# Reshaping a minibinder against an acylhydrolase

A methionine on a target helix, beside the target's first strand, marked the centre of this binding site. The target was an acylhydrolase from organismal metagenomes, and its partner was a 68-residue minibinder. All structures and binding changes described here were computational predictions, not laboratory observations.

Target sequence: MVILAGINDIAQNQGPISLENTFGNIVSMCELAEHNGIRVVLCSVLPCDRFSWRPEIAPAEKVRALNALLREYAARQGIVYVDYHSAFDNGQGGLDAHFSEDGCHPTLYGYTLMEPMVVKGINKALRTRKERYTTPTPAL

Starting binder: SDREALLAMADFLAAAWRKLRPDADISFDRRGDIATIRVRRPGERTVHYPLSYLGNGVFLVDAYASPN

Here is the predicted structure of the unmutated complex.
């Protein structure tokens, strides 16, 4: 399971939520997957310094703080971590126009660059647990 | 099918999440081919986690996906 989440919580798209509860929900998904033999690839939240639809929120610091929690959690649990934030940061906690039109959502070009990073993460996650082949994937 | 695998994973995660967090209200929303897991804790707004299936047994929770 690849997890790339937290940006909508920081944007408050469904209303306010604490950073701690945002992190707690992501941890819950990781624990659910790992307890059931599903491999996890945890991704950092992309750099974001604005929301075009909610300009009153300044997200860059919250994104950095959430990613610090995610990185430390992944390191402590031995979860594969894909650091998109470091890869795409424009030096100011934001995305260049080539990677996002609204400062948040990746372009097709952005996703094309993101793909090889997550493929490496998936392969690493599968290799790390090669002694376990009976993962309960809910494939039909 | 990829759709059947997606819906089965969404049901599984919702059920497992209810066990882990019995104080939370967990459901999922099926809007066409999108399975979104909804998490509501007491006194908080519902949070949405869109689930996609990439094939080959790979599932993605992508908050940047167009959920609607």

In the starting model, binder W17, Y49 and V61 gathered around that methionine, target M29, while the binder's fourth strand paired with target V2 and L4. Each variant was built from the best design so far, called the reference. Residues below belong to the binder unless assigned to the target.

## 1. I26->V

The predicted affinity of I26->V was improved, and it became the reference. Neither side chain at this first-strand position touched the target steadily. Elsewhere, F12 gained target I38 and L13 lost target M1, an exchange that did not clearly explain the gain.

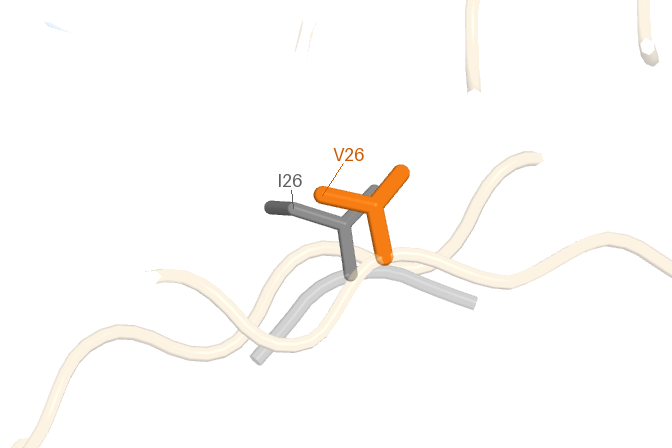
I26->V, with the old side chain gray and the new one orange; target residues, otherwise blue, are too distant to appear. Only one of the repeated predictions is pictured each time, with dashes for its possible hydrogen bonds; the description keeps to bonds found in a majority of the models.

## 2. R45->A/D62->P

The R45->A/D62->P variant was modelled as a weaker binder than the reference. Loop residue 45 gave up packing against target Q14 and gained a backbone hydrogen bond with target P16. Proline at loop position 62 lost the hydrogen bond to target Y111. Either substitution could have been responsible.

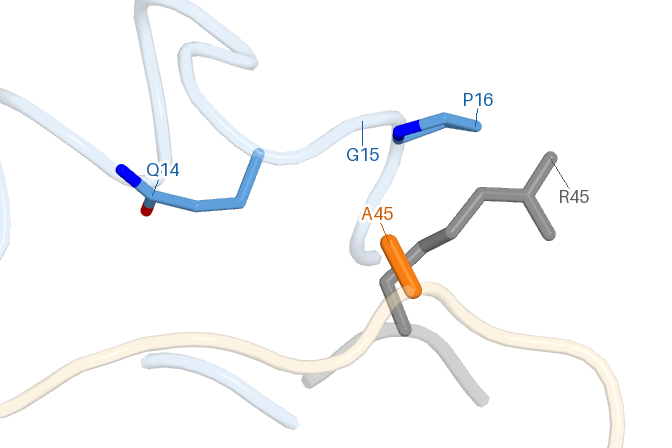
R45->A beside target Q14, G15 and P16.

## 3. L60->A/A63->P

Applied to the reference, L60->A/A63->P was predicted to be detrimental to binding. Alanine in the fourth strand scarcely reached target V2. In the following loop, proline added contact with target I7 but lost the backbone hydrogen bond to target L4. Proline has no amide hydrogen, so shortened strand pairing was a plausible cost.

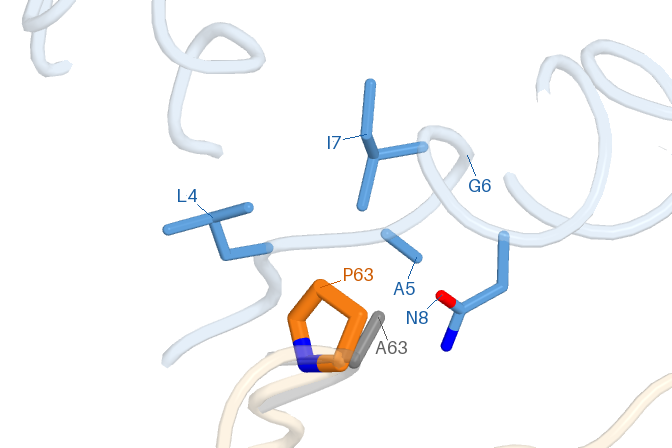
A63->P with target residues L4 through N8.

## 4. W17->G/Y49->F

Computed affinity for W17->G/Y49->F was severely compromised. W17, in the first helix, had covered target N25, S28, M29 and L32, while third-strand Y49 had touched target M29 and hydrogen-bonded to target N25. Without the indole ring and the hydroxyl, the binder could not be placed reliably, and the two losses could not be separated.

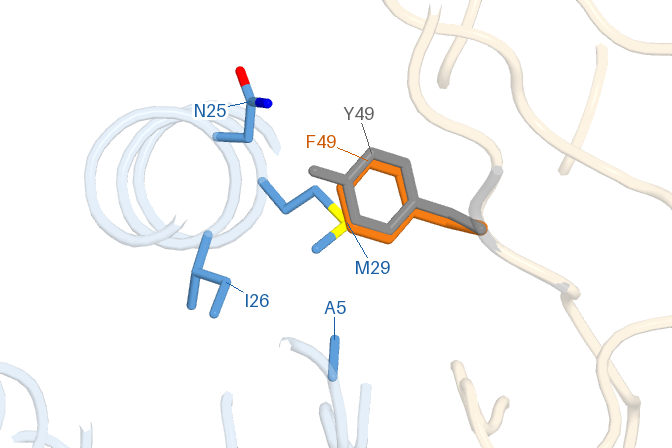
Y49->F among target A5, N25, I26 and M29.

## 5. R21->Y

The R21->Y variant was predicted to be a far stronger binder and became the reference. The loop arginine had hydrogen-bonded to target S28, whereas tyrosine made no lasting target contact.

The binder shifted: A16 met target L32, L13 regained target M1, and R45 bonded to the backbone of target P16, while L20 left target S28 and E44 left target N21. The benefit may therefore have come from a better overall fit.

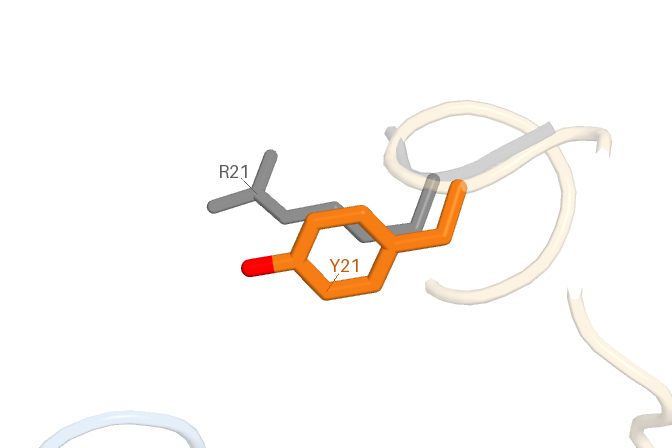
R21->Y, with the old binder laid onto the new pose and no target residue near enough to draw.

## 6. Y64->M

Y64->M was expected to harm binding. In the shifted pose, this fifth-strand tyrosine lay against target Q14. Methionine kept that contact and added target N8, so lost contacts at this position were not the cause. Nearby P67 did lose target Q14, suggesting that the ring helped organize the binder's tail.

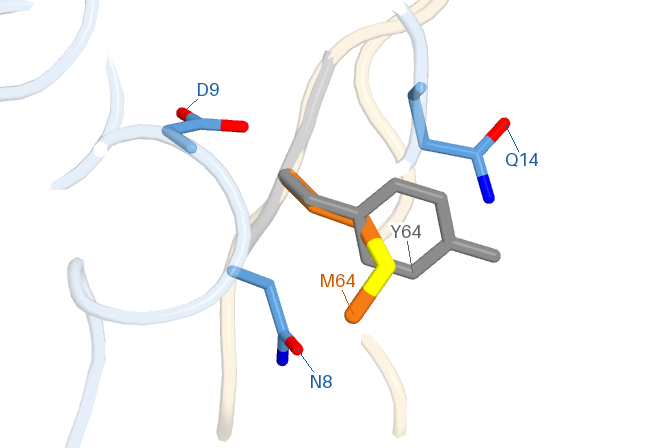
Y64->M near target N8, D9 and Q14.

## 7. L20->W/Y64->H

For L20->W/Y64->H, predicted affinity was compromised. Tryptophan in the first helix kept target L32 and also reached target E31 and H35, but histidine only grazed target Q14. Losing Y64 may again have hurt, although the pair did not isolate it.

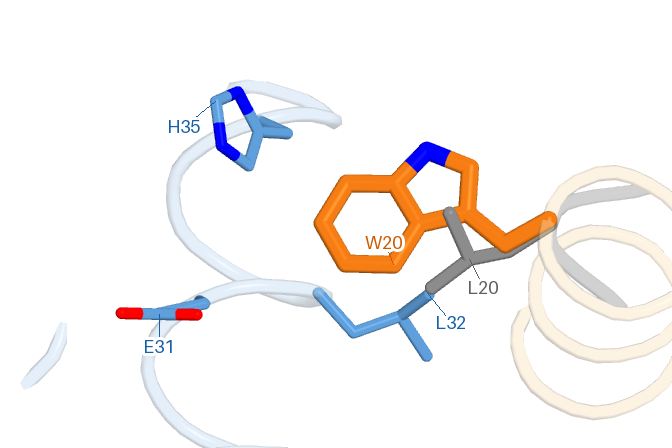
L20->W with target E31, L32 and H35.

## 8. F59->I/D62->T

The F59->I/D62->T variant was computed to bind more weakly. Strand position 59 retained its backbone hydrogen bond with target V2. D62, which in this reference touched target A5 and hydrogen-bonded to target N8, gave way to a threonine with little contact, making it the likelier source of the loss.

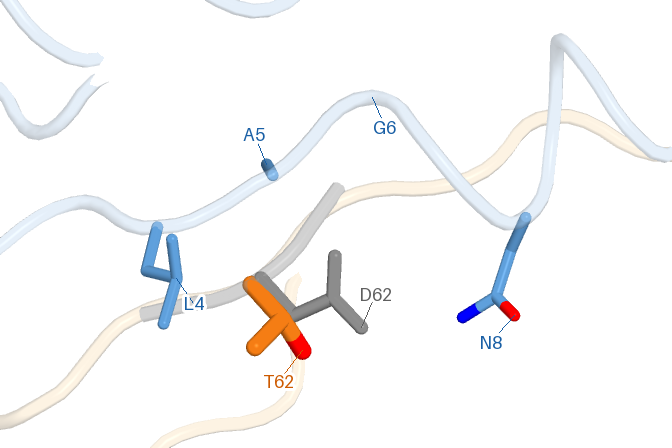
D62->T beside target L4, A5, G6 and N8.

## 9. L20->E

L20->E was predicted to be neutral for binding, and the reference stayed. Glutamate rested against target L32 as leucine had, suggesting that the methylene groups of a charged side chain could supply this contact.

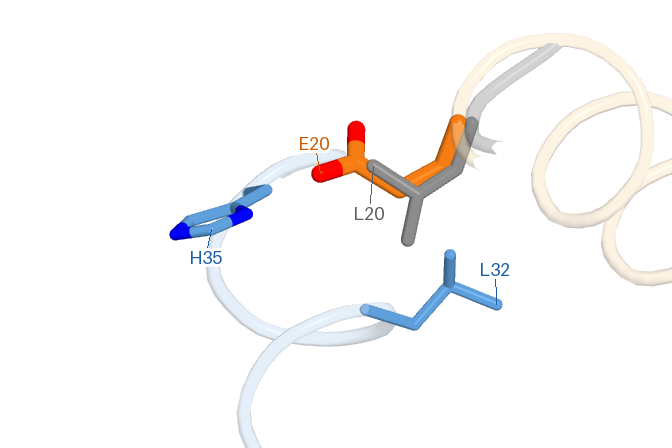
L20->E near target L32 and H35.

## 10. A16->S

Modelled affinity for A16->S was essentially unaltered, and it was not kept. Serine in the first helix preserved contact with target L32 and added a hydrogen bond to target N36. Lost packing, including F12 against target I38, may have offset that bond.

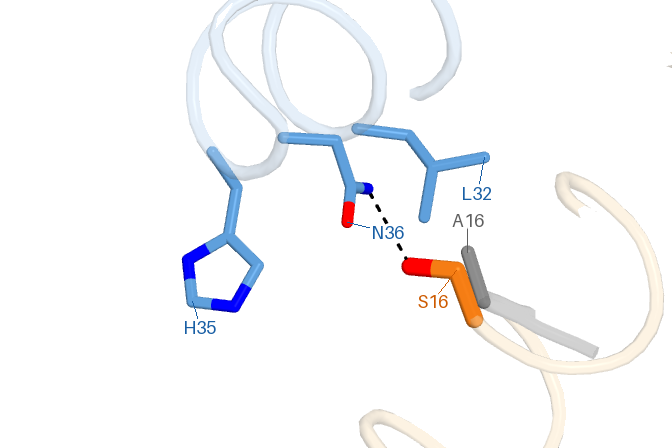
A16->S with target L32, H35 and N36.

## 11. A16->P

The A16->P variant was a much weaker binder in the prediction. Proline touched target S28 as well as target L32, but the pose moved, separating W17 from target S28 and R45 from target P16. Proline interrupts helical hydrogen bonding, so it probably distorted a helix that had tolerated serine.

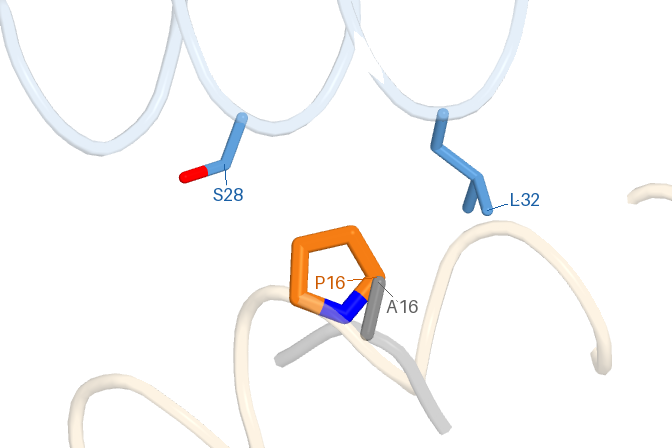
A16->P near target S28 and L32, with the old binder laid onto the new pose.

## 12. V61->R/D62->N

V61->R/D62->N was predicted to be highly detrimental. Arginine preserved the strand pairing and contact with target M29, but traded target M1 for target I3 and A5. Asparagine lost the bond to target N8, and the binder shifted. Placing a long, charged side chain among nonpolar residues may have compounded the loss of D62.

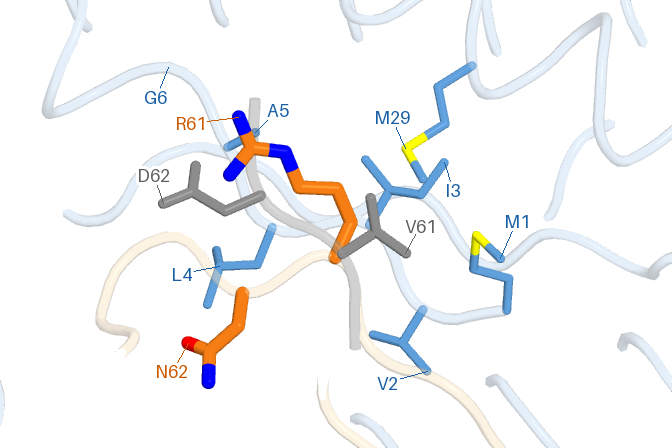
V61->R/D62->N with target M1 through G6 and target M29.

## 13. L20->K/N68->Q

Computed affinity for L20->K/N68->Q was improved, and both substitutions entered the reference. Lysine kept the packing against target L32 and added a salt bridge to target E31, which glutamate at this position could not offer. Neither terminal residue 68 nor its replacement held a steady target contact, so the salt bridge was the likelier explanation, though it was not tested alone.

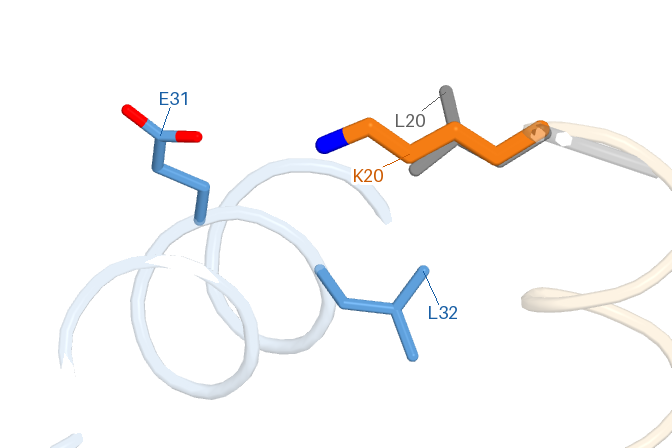
L20->K beside target E31 and L32.

## 14. A65->N

The A65->N variant was modelled as a far weaker binder. This fifth-strand position kept its backbone bond to target D9, while asparagine added hydrogen bonds to target D9 and N25 and touched target I17. These gains did not explain the result; crowding or the cost of stripping water from the amide may have outweighed them.

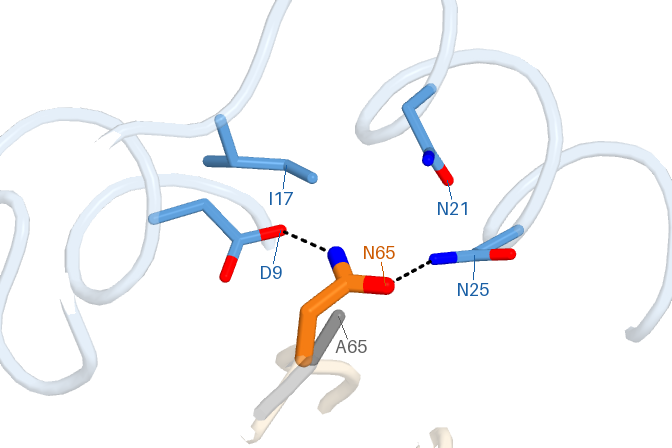
A65->N among target D9, I17, N21 and N25.

## 15. F59->N/A65->G

F59->N/A65->G was expected to damage binding severely, and no dependable pose emerged. The original residues had bonded through their backbones to target V2 and D9, respectively. Asparagine and glycine both tend to form strands poorly, so either might have loosened that geometry.

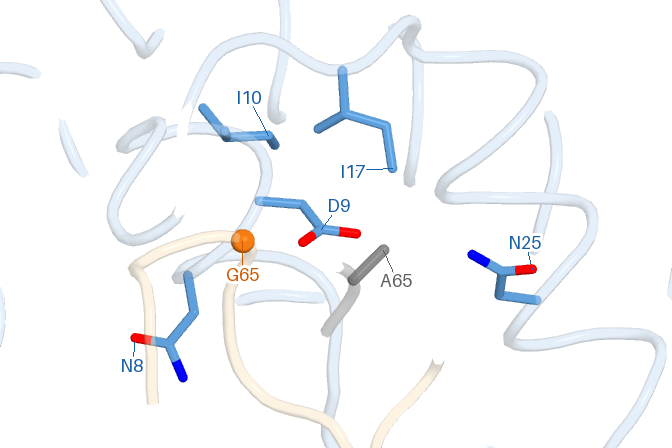
A65->G, laid onto the earlier pose, near target N8, D9, I10, I17 and N25.

## 16. G57->M

Predicted affinity for G57->M was compromised. The loop glycine had made no stable target contact, whereas methionine reached target M1, V2 and I122. However, the backbone bond to target V2 passed from F59 to V58, V58 lost target I122, and L60 lost target V2. The new packing apparently came at the neighbouring strand's expense.

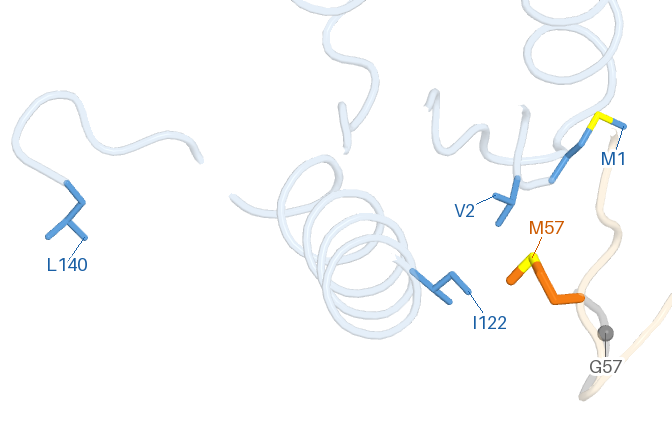
G57->M with target M1, V2, I122 and L140.

## 17. D62->I

The D62->I variant was computed to be weaker than the reference. Isoleucine lost the hydrogen bond to target N8 and only brushed target A5. This single substitution suggested that the short, polar aspartate mattered, in agreement with every paired variant that had removed it.

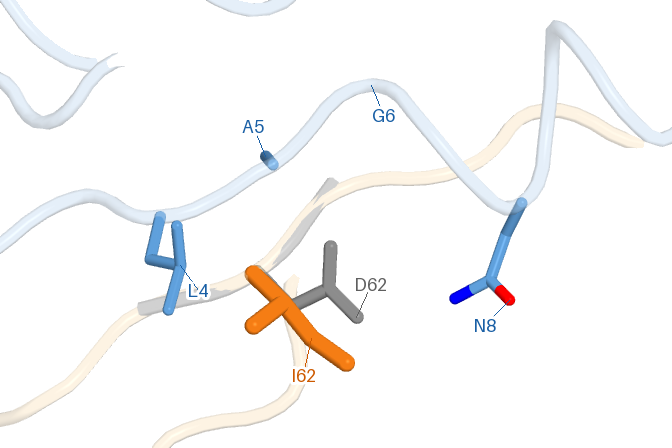
D62->I beside target L4, A5, G6 and N8.

## 18. L60->A/A63->V

L60->A/A63->V was predicted to be neutral and was not retained. Valine settled against target A5, N25 and I26, where the loop alanine had made little contact. Meanwhile, position 60 largely withdrew from target V2, Y49 lost its bond to the backbone of target N25, and D62 left target A5. Gains and losses may have cancelled.

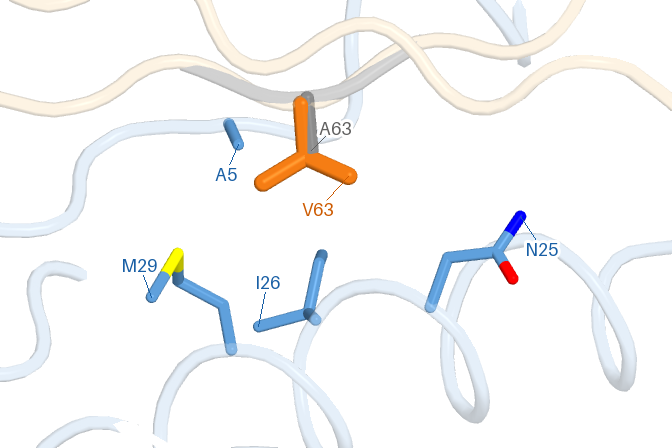
A63->V among target A5, N25, I26 and M29.

## The final design and what the target favored

The best design carried L20->K/R21->Y/I26->V/N68->Q. It was predicted to bind far better than the start, with a confidently modelled interface.

Final binder: SDREALLAMADFLAAAWRKKYPDADVSFDRRGDIATIRVRRPGERTVHYPLSYLGNGVFLVDAYASPQ

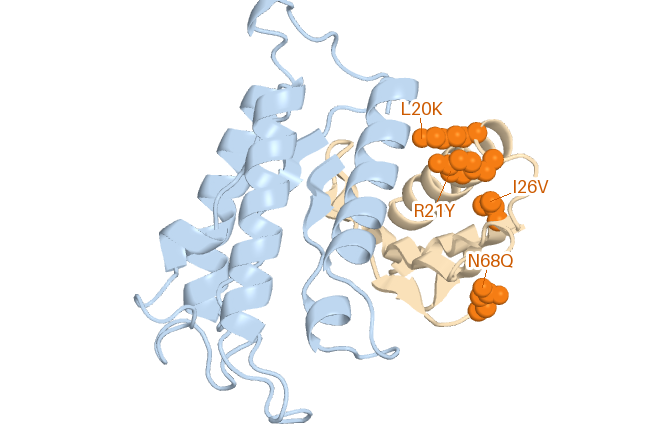
The final complex, with the target pale blue, the binder pale orange and the substituted side chains as orange spheres.

The predictions favored a helix and a strand working together. On the helix, bulky W17 covered target S28, M29 and L32, with nonpolar M9, F12 and L13 reaching target I38 and M1. Position 16 accepted small alanine or serine, and lysine at 20 appeared to suit target E31. On the strand, F59 and V61 paired with the backbone of target V2 and L4, with compact, nonpolar V61 against target M1 and M29.

Around this core, the predictions favored tyrosine at 21, apparently through its effect on the pose, along with glycine at 57, aspartate at 62 for target N8, tyrosine at 64 for target Q14, and alanine at 65. They disfavored proline within the helix, removing W17 and the Y49 hydroxyl together, and probably charge at 61. Extra contacts alone were a poor guide to predicted binding, especially when they displaced existing ones.